# Mutating an antibody Fv against a small zinc finger protein

The surface this antibody covers consists of two stretches of helix and loop on the small CPxCG-related zinc finger protein from Halobacteria. It mixes exposed backbone and nonpolar side chains with arginines and acidic residues.

Target sequence: MACSACSEPTIAFLIPEEYREYAPVDTPAATLCTRCLTVDPEPDAVLEDPDFSRVSDAVPTSTHAAVPLALALDLASSLATNRAAIEDLLEAVERAGTDPLLAMDRLLADPEIDPQIDLERRRHQLEQFLY

Starting Fv: VH: QVQLTESGPGLVAPSQSLSITCTVSGFSLTDYDVHWVRQPPGKGLEWLVVIGLGGSPDYNSALKSRLSISKDNSKSQVFLKMNSLQTDDTAMYYCARLELEDYWGQGTTLTVSS VL: DIELTQSPATLSVTPGDSVSLSCRASQSVRDYLHWYQQKSHESPRLLIKYATTLDSGIPSRFSGSGSGTDFTLSINSVETEDFGMYFCQQSLSVPWTFGGGTKLEIK

Here is the predicted structure of the unmutated complex.
């Protein structure tokens, strides 16, 4: 399935019930763009386990970390109104054993990743408001 | 120096439309959200809308059917439109940057009167 | 929508008094509660962010406390420049909402 923003390939994943309030629509599944990290709703059934390494080696392999990280990065496009949601999702990433700021730094270093927004500047803003 | 400046028509008749421009300087609209807030004379503040970095808006649902917002990053301008004005839309209209540090414009007064 | 109820509506004090202003939310806003001061013909000025954090340049006589649904702004030894309107504001959920305000006036 192609990304709505940049037309590159996407991967599909199920959204655990605990994170469905953070999805762009009330849907049990979403897609993650392998290039720009855009998250889109997925209305169809997700038949396979996601392989987040198809996006980047910087993305955690565990869905317990990768899903809340992907949702937080997508919500960061509107930081002021999504701040509480982003904090909750990044805390979930930490509970799953991943340093979310380090993961973002590794994504920024990946030449195959080209976000729609300035992720480097957004990462600095997230660090400032979390601490 | 971060600055936001609102400009609008001042006086508008009921049932017509409002267009207000927020001009920003000292920061890029690709880096910060911009909010609109209004304040009727002698009353409290009402949050209207935010426009995000990619241009996606999030509207106050009570006003969503009458509001639209857009921006031009290259001109450093945010545009607010409100349709079907009524006398109770009379207020001071502010644009603001409300992330990390607070910056508010001086506001522009809208009077809706026949 | 999350409603913020401020009390009292008006507080008349003499300079040097210490005062507390109350803000109650209709549901938990966690610590996403901010306090603003507004003087006549001026834009709002942020005083306290995230319930307890003093904004840069705000005098230490201002302080905030509370979490969840009950919040307090305290002014220790009110000065003449402190008279004006005070609003609480929540940023937990859209729409962002403001309280109705407390007017702090000279007795």
């Amino acid at each position: 399935m192609a990304c709505s923003a940049c037309s590159e390939p996407t991967i599909a994943f199920l959204i655990p019930e605990e994170y469905r309030e953070y999805a762009p629509v009330d849907t049990p599944a979403a897609t993650l763009c392998t290039r720009c990290l855009t998250v889109d709703p997925e209305p169809d059934a997700v038949l396979e386990d996601p392989d987040f390494s198809r996006v980047s080696d910087a993305v955690p392999t565990s869905t317990h970390a990768a899903v809340p990280l992907a949702l937080a990065l997508d919500l960061a496009s509107s930081l002021a109104t999504n701040r509480a949601a982003i904090e909750d999702l990044l805390e979930a990433v930490e509970r799953a054993g991943t340093d979310p700021l380090l993961a973002m730094d590794r994504l920024l270093a990946d030449p195959e990743i080209d976000p729609q927004i300035d992720l480097e500047r957004r990462r600095h803003q997230l660090e400032q408001f979390l601490y | 120096q971060v600055q936001l400046t609102e400009s609008g028509p001042g006086l508008v008749a009921p049932s017509q439309s409002l267009s207000i421009t927020c001009t920003v300087s000292g920061f890029s609209l690709t880096d910060y959200d911009v909010h609109w807030v209004r304040q009727p004379p002698g009353k409290g503040l009402e949050w209207l809308v935010v426009i995000g970095l990619g241009g996606s808006p999030d509207y106050n649902s009570a006003l969503k059917s009458r509001l639209s917002i857009s921006k031009d990053n290259s001109k450093s301008q945010v545009f607010l439109k409100m349709n079907s004005l009524q006398t109770d839309d009379t207020a001071m209209y502010y644009c603001a940057r409300l992330e990390l540090e607070d910056y508010w414009g001086q506001g522009t007064t809208l009077t809706v009167s026949s | 929508d999350i409603e913020l109820t401020q009390s009292p509506a008006t507080l008349s004090v003499t300079p040097g008094d210490s005062v507390s202003l109350s803000c109650r939310a209709s549901q938990s806003v966690r610590d996403y509660l901010h306090w603003y001061q507004q003087k006549s013909h001026e834009s709002p000025r942020l005083l306290i962010k995230y319930a307890t954090t003093l904004d840069s340049g705000i005098p230490s006589r201002f302080s905030g406390s509370g979490s969840g649904t009950d919040f307090t702004l305290s002014i220790n030894s009110v000065e003449t420049e402190d008279f004006g309107m005070y609003f609480c504001q929540q940023s937990l959920s859209v729409p962002w909402t403001f309280g109705g305000g407390t007017k702090l006036e000279i007795k």

Every verdict on binding comes from a predicted interface, so structures and outcomes alike are computed rather than measured.

Numbering is sequential along each chain. On the target, the site lies within Ala76 to Asp88 and Gln116 to Phe129. Antibody residues are marked heavy-chain or light-chain. Each step makes one mutation in the incumbent, meaning the best design so far.

## 1. Heavy-chain Y32F

Heavy-chain Tyr32, in CDR-H1, only grazes the target's Gln125. Under Y32F, interaction with the target is predicted to be essentially unaffected, so the incumbent stays. Phenylalanine makes the same marginal contact, which suggests that the hydroxyl contributes little.

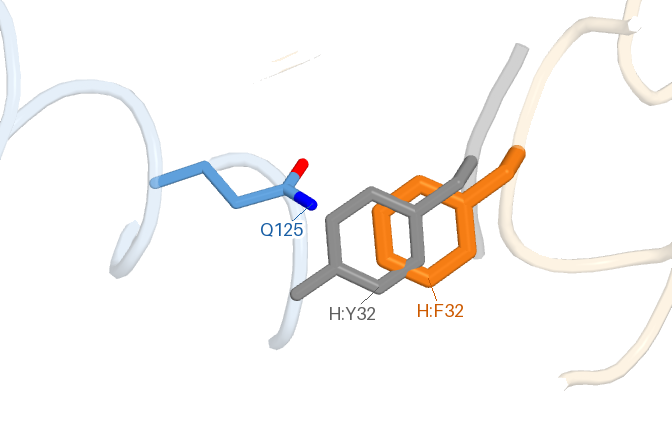
Heavy-chain Y32F beside Gln125, with the old side chain gray, the new one orange and the target residue blue. Throughout, dashed lines are the polar contacts of just the one model drawn; a bond that most other predictions lack is treated as absent in the text.

## 2. Heavy-chain D31N

Heavy-chain Asp31, in CDR-H1, rests against the target's Arg121 in a salt bridge, but also lies near its like-charged Asp118. Scoring places D31N about level with the incumbent in predicted binding, and aspartate stays. Asparagine still touches Arg121 and hydrogen-bonds to it. Relief from repulsion may offset the lost salt bridge.

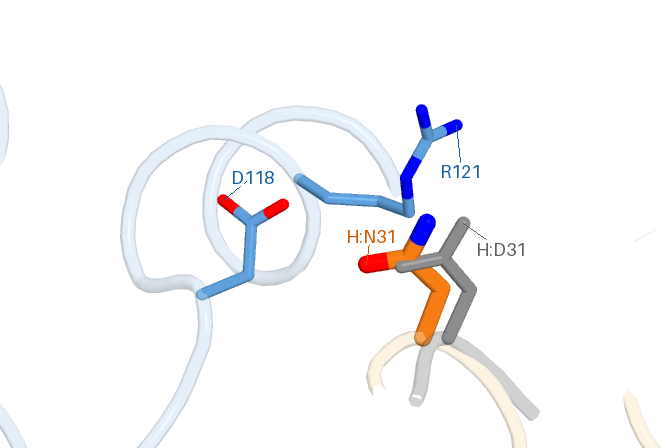
Heavy-chain D31N with target Asp118 and Arg121.

## 3. Heavy-chain E99Y

Heavy-chain Glu99, in CDR-H3, touches the target's Ala80 and forms a salt bridge with its Arg122. E99Y versus the incumbent gives a large predicted advantage to the incumbent. The variant cannot be placed reliably on the target, so contacts offer no explanation. The ring's bulk, the lost charge or both could be responsible.

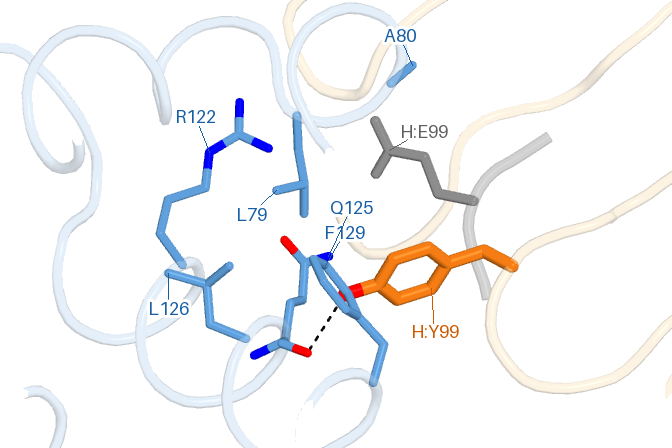
Heavy-chain E99Y with target residues including Leu79, Ala80 and Arg122.

## 4. Heavy-chain V50L

Heavy-chain Val50, in CDR-H2, sits against the target's Thr81. When V50L is introduced, the modelled complex is weaker, and valine stays. No dependable binding geometry emerges, so it is only a guess that the longer leucine lacks room.

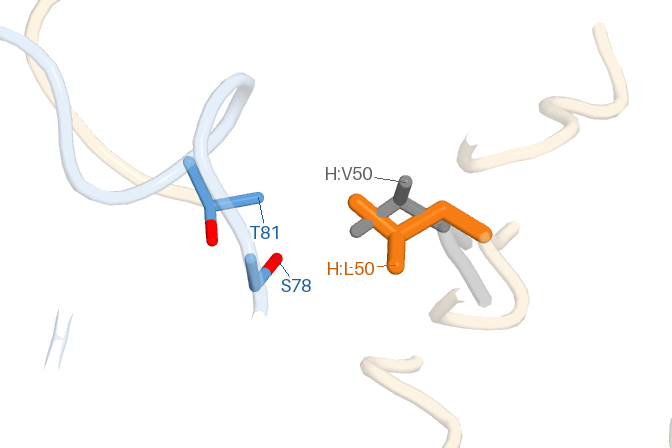
Heavy-chain V50L with target Ser78 and Thr81.

## 5. Heavy-chain G54I

Heavy-chain Gly54, in CDR-H2, has no consistent contact with the target. If you make G54I, predicted binding goes up, and the variant becomes the incumbent. Isoleucine lies against the target's Ser77 and Gln116, reaching both stretches of the site. The gain probably comes from covering surface that glycine leaves open, since even polar residues offer carbon atoms to pack against.

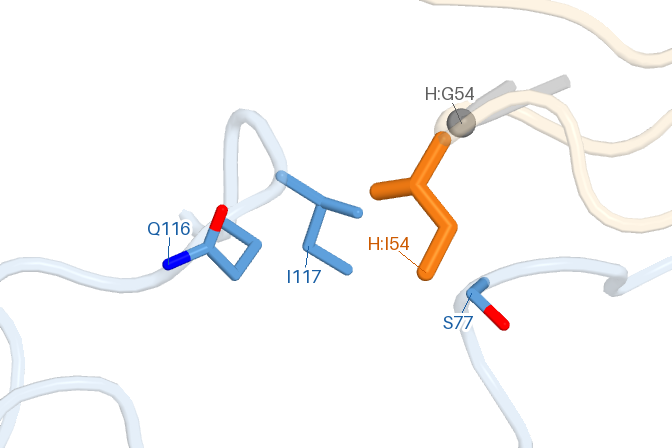
Heavy-chain G54I with target Ser77, Gln116 and Ile117.

## 6. Heavy-chain L100F

Heavy-chain Leu100, in CDR-H3, contacts the target's Gln125, Gln128 and Phe129. Under L100F, interaction is predicted to be strongly favoured, and the mutation joins G54I in the incumbent.

Phenylalanine keeps Gln125 and Phe129 and exchanges Gln128 for the target's Leu79. Heavy-chain Glu99 also comes to touch Leu79, while losing its salt bridge to the target's Arg122. The broad ring probably fills the nonpolar space between Leu79 and Phe129 better, and that salt bridge appears dispensable here.

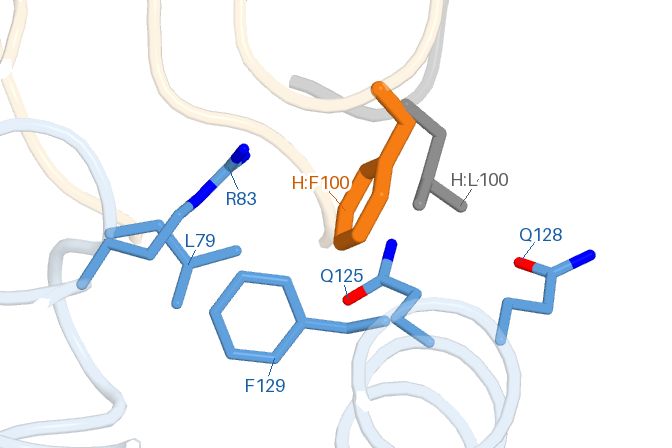
Heavy-chain L100F with target residues including Leu79, Gln125, Gln128 and Phe129.

## 7. Heavy-chain Y32I

Heavy-chain Tyr32 still just brushes the target's Gln125. Scoring puts Y32I below the incumbent in predicted binding, so tyrosine stays. Isoleucine skims the target's Arg122 and Gln125, and heavy-chain Asp33 loses its hydrogen bond and packing with the target's Ser78. Since phenylalanine is tolerated in step 1, an aromatic ring here may support the loop's shape.

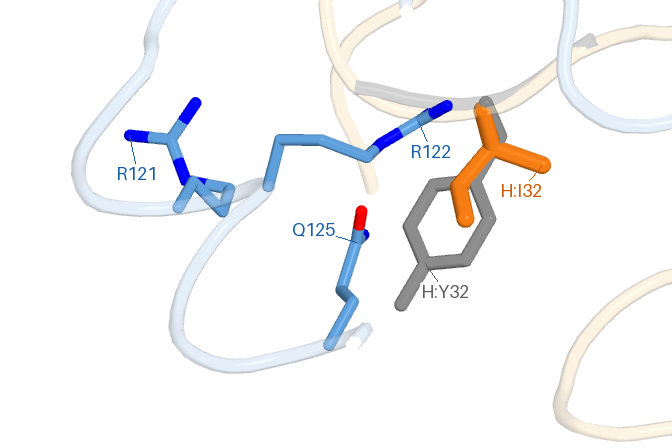
Heavy-chain Y32I with target Arg121, Arg122 and Gln125.

## 8. Heavy-chain I54G

Heavy-chain Ile54 rests on the target's Ser77 and Gln116, and I54G returns it to glycine. In predicted binding, the comparison goes to the incumbent by a wide margin. Glycine hardly reaches Ser77, and heavy-chain Asp33 again lets go of the target's Ser78. Isoleucine thus still matters with L100F present, perhaps by steadying nearby contacts as well as making its own.

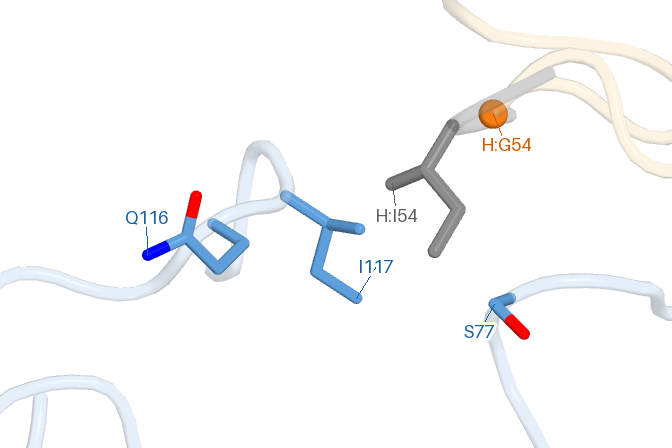
Heavy-chain I54G with target Ser77, Gln116 and Ile117.

## 9. Heavy-chain F100Q

Heavy-chain Phe100 nestles among the target's Leu79, Gln125 and Phe129. When F100Q is introduced, the modelled complex is much weaker, and phenylalanine stays. Glutamine gives up that packing for a hydrogen bond to the target's Gln128. Heavy-chain Asp31 and light-chain Trp96 also lose hydrogen bonds, to target Gln125 and Ala80 respectively. Taken with leucine's result, this suggests a preference for a large nonpolar face.

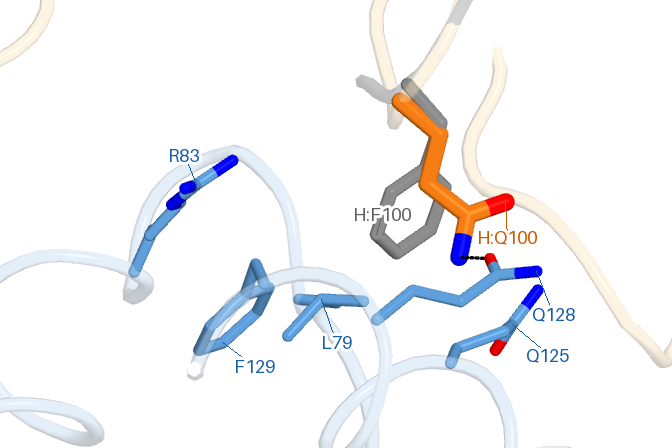
Heavy-chain F100Q with target residues including Leu79, Gln125, Gln128 and Phe129.

## 10. Heavy-chain L53F

Heavy-chain Leu53, in CDR-H2, touches the target's Ser77, Ile117 and Arg122, and shares a backbone-to-backbone hydrogen bond with Ser77. If you make L53F, predicted binding drops sharply, so leucine stays.

The ring contacts the target's Ser77, Leu79 and Arg122, but the backbone bond and the Ile117 contact disappear. Heavy-chain Ile54 also loses the target's Gln116. The extra bulk probably shifts CDR-H2 out of its close fit.

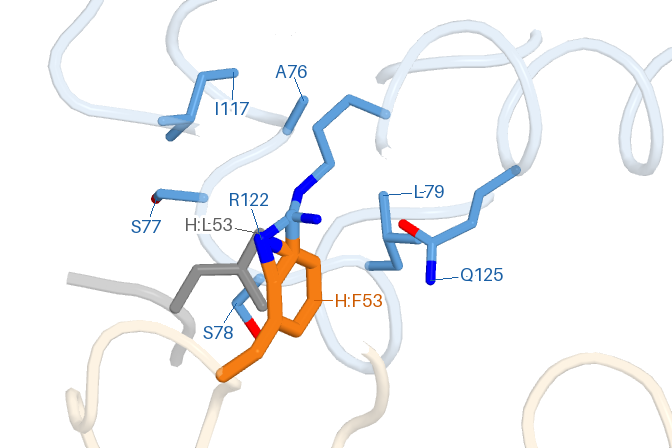
Heavy-chain L53F with target residues including Ser77, Leu79, Ile117 and Arg122.

## 11. Light-chain Y32E

Light-chain Tyr32, in CDR-L1, lies on the target's Ala84 and hydrogen-bonds to its Glu87. Under Y32E, interaction is predicted to be strongly disfavoured, and the incumbent stands.

Glutamate loses those contacts and forms a salt bridge with the target's Arg83. Further bridges appear elsewhere, but heavy-chain Asp31 and Asp33 lose hydrogen bonds to target Gln125 and Leu79 respectively. The new charge pairs apparently cannot replace tyrosine's fit, perhaps partly because charged groups must shed water to pair.

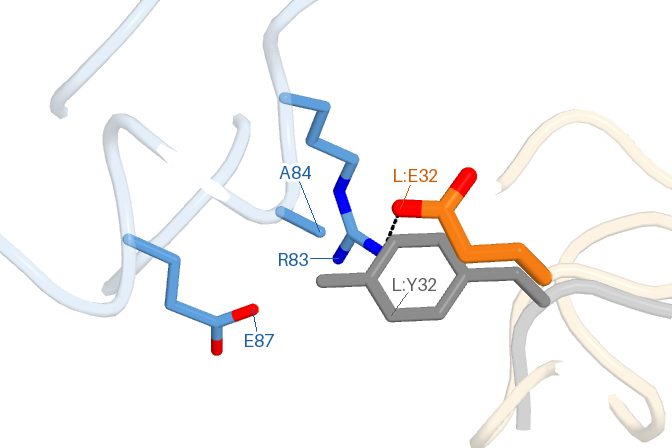
Light-chain Y32E with target Arg83, Ala84 and Glu87.

## 12. Light-chain Y32V

Y32V puts a small nonpolar side chain where light-chain Tyr32 meets the target's Ala84 and Glu87. Scoring places its predicted binding far below the incumbent's, and it is dropped. Valine makes no lasting target contact. It is probably too short, and its side chain cannot hydrogen-bond.

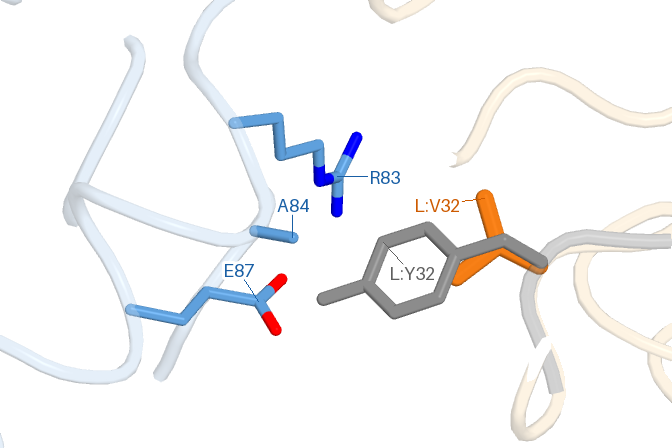
Light-chain Y32V with target Arg83, Ala84 and Glu87.

## 13. Light-chain Y32Q

Y32Q offers the target's Ala84 and Glu87 a neutral amide in place of the light-chain Tyr32 ring. Head to head, the incumbent has a large predicted advantage. Glutamine only grazes the target's Arg83 and Ala84, and the heavy-chain hydrogen bonds lost in step 11 go again. All three replacements suggest that tyrosine's value lies in combining reach, a rigid packing face and a hydrogen-bond donor.

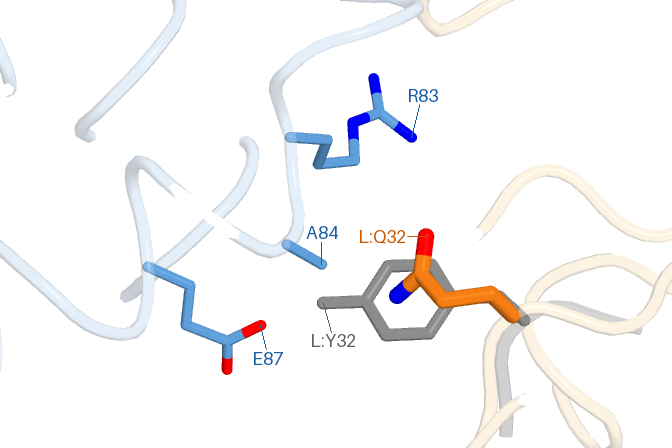
Light-chain Y32Q with target Arg83, Ala84 and Glu87.

## 14. Light-chain R30L

Light-chain Arg30, in CDR-L1, forms a salt bridge with the target's Asp88. When R30L is introduced, the modelled complex is much weaker, so arginine stays. Leucine finds no stable partner on the target. This acidic part of the helix likely calls for a long, positively charged side chain.

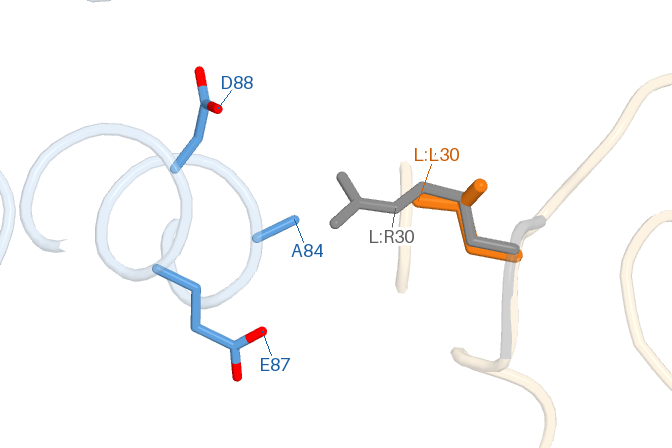
Light-chain R30L with target Ala84, Glu87 and Asp88.

## 15. Heavy-chain D33L

Heavy-chain Asp33, in CDR-H1, touches and hydrogen-bonds to the target's Ser78, and also bonds to the backbone of its Leu79 and Ala80. If you make D33L, predicted binding falls steeply, and aspartate stays. The variant's position is too uncertain to read contacts from. Leucine's side chain cannot accept hydrogen bonds, so it would plausibly leave that target loop without a polar partner.

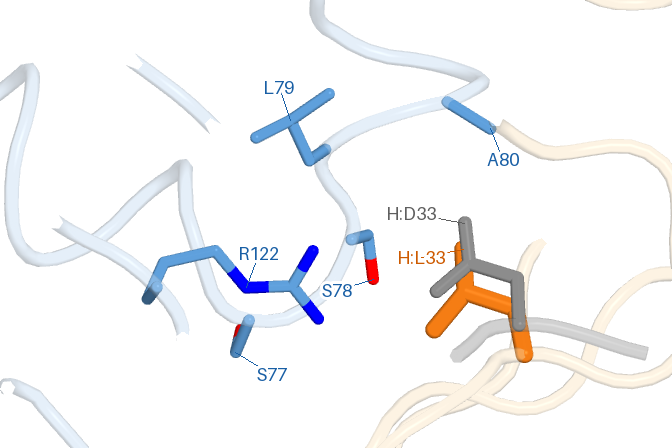
Heavy-chain D33L with target residues including Ser78, Leu79 and Ala80.

## The resulting design

The best design carries heavy-chain G54I/L100F and an unchanged light chain. Its predicted binding is far better than the starting Fv's, and its interface is modelled with confidence.

Final Fv: VH: QVQLTESGPGLVAPSQSLSITCTVSGFSLTDYDVHWVRQPPGKGLEWLVVIGLIGSPDYNSALKSRLSISKDNSKSQVFLKMNSLQTDDTAMYYCARLEFEDYWGQGTTLTVSS VL: DIELTQSPATLSVTPGDSVSLSCRASQSVRDYLHWYQQKSHESPRLLIKYATTLDSGIPSRFSGSGSGTDFTLSINSVETEDFGMYFCQQSLSVPWTFGGGTKLEIK

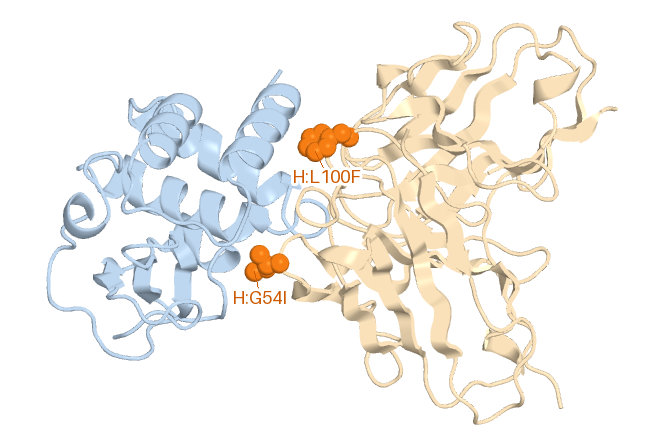
The whole final complex, with the target pale blue, the binder pale orange and the heavy-chain G54I/L100F side chains as orange spheres.

## What this target wants from a binder

The predictions favour added nonpolar packing in two places: an aromatic ring at heavy-chain 100, against the target's Leu79, Gln125 and Phe129, and isoleucine at heavy-chain 54, against its Ser77 and Gln116.

They also favour keeping specific polar partners. Heavy-chain Asp33 holds the target's Ser78 to Ala80 loop, light-chain Tyr32 meets target Ala84 and Glu87, and light-chain Arg30 pairs with target Asp88. There is some latitude in CDR-H1, where the starting design tolerates asparagine at heavy-chain 31 or phenylalanine at heavy-chain 32.

Extra bulk is disfavoured as tried at heavy-chain Val50, Leu53 and Glu99, and so is replacing the ring at heavy-chain 32 with isoleucine. Avoid trading a well-seated aromatic residue for a polar one, even if a new hydrogen bond or salt bridge appears. The designs predicted to bind best add packing while preserving the hydrogen bonds to the target's backbone from Ser77 to Ala80.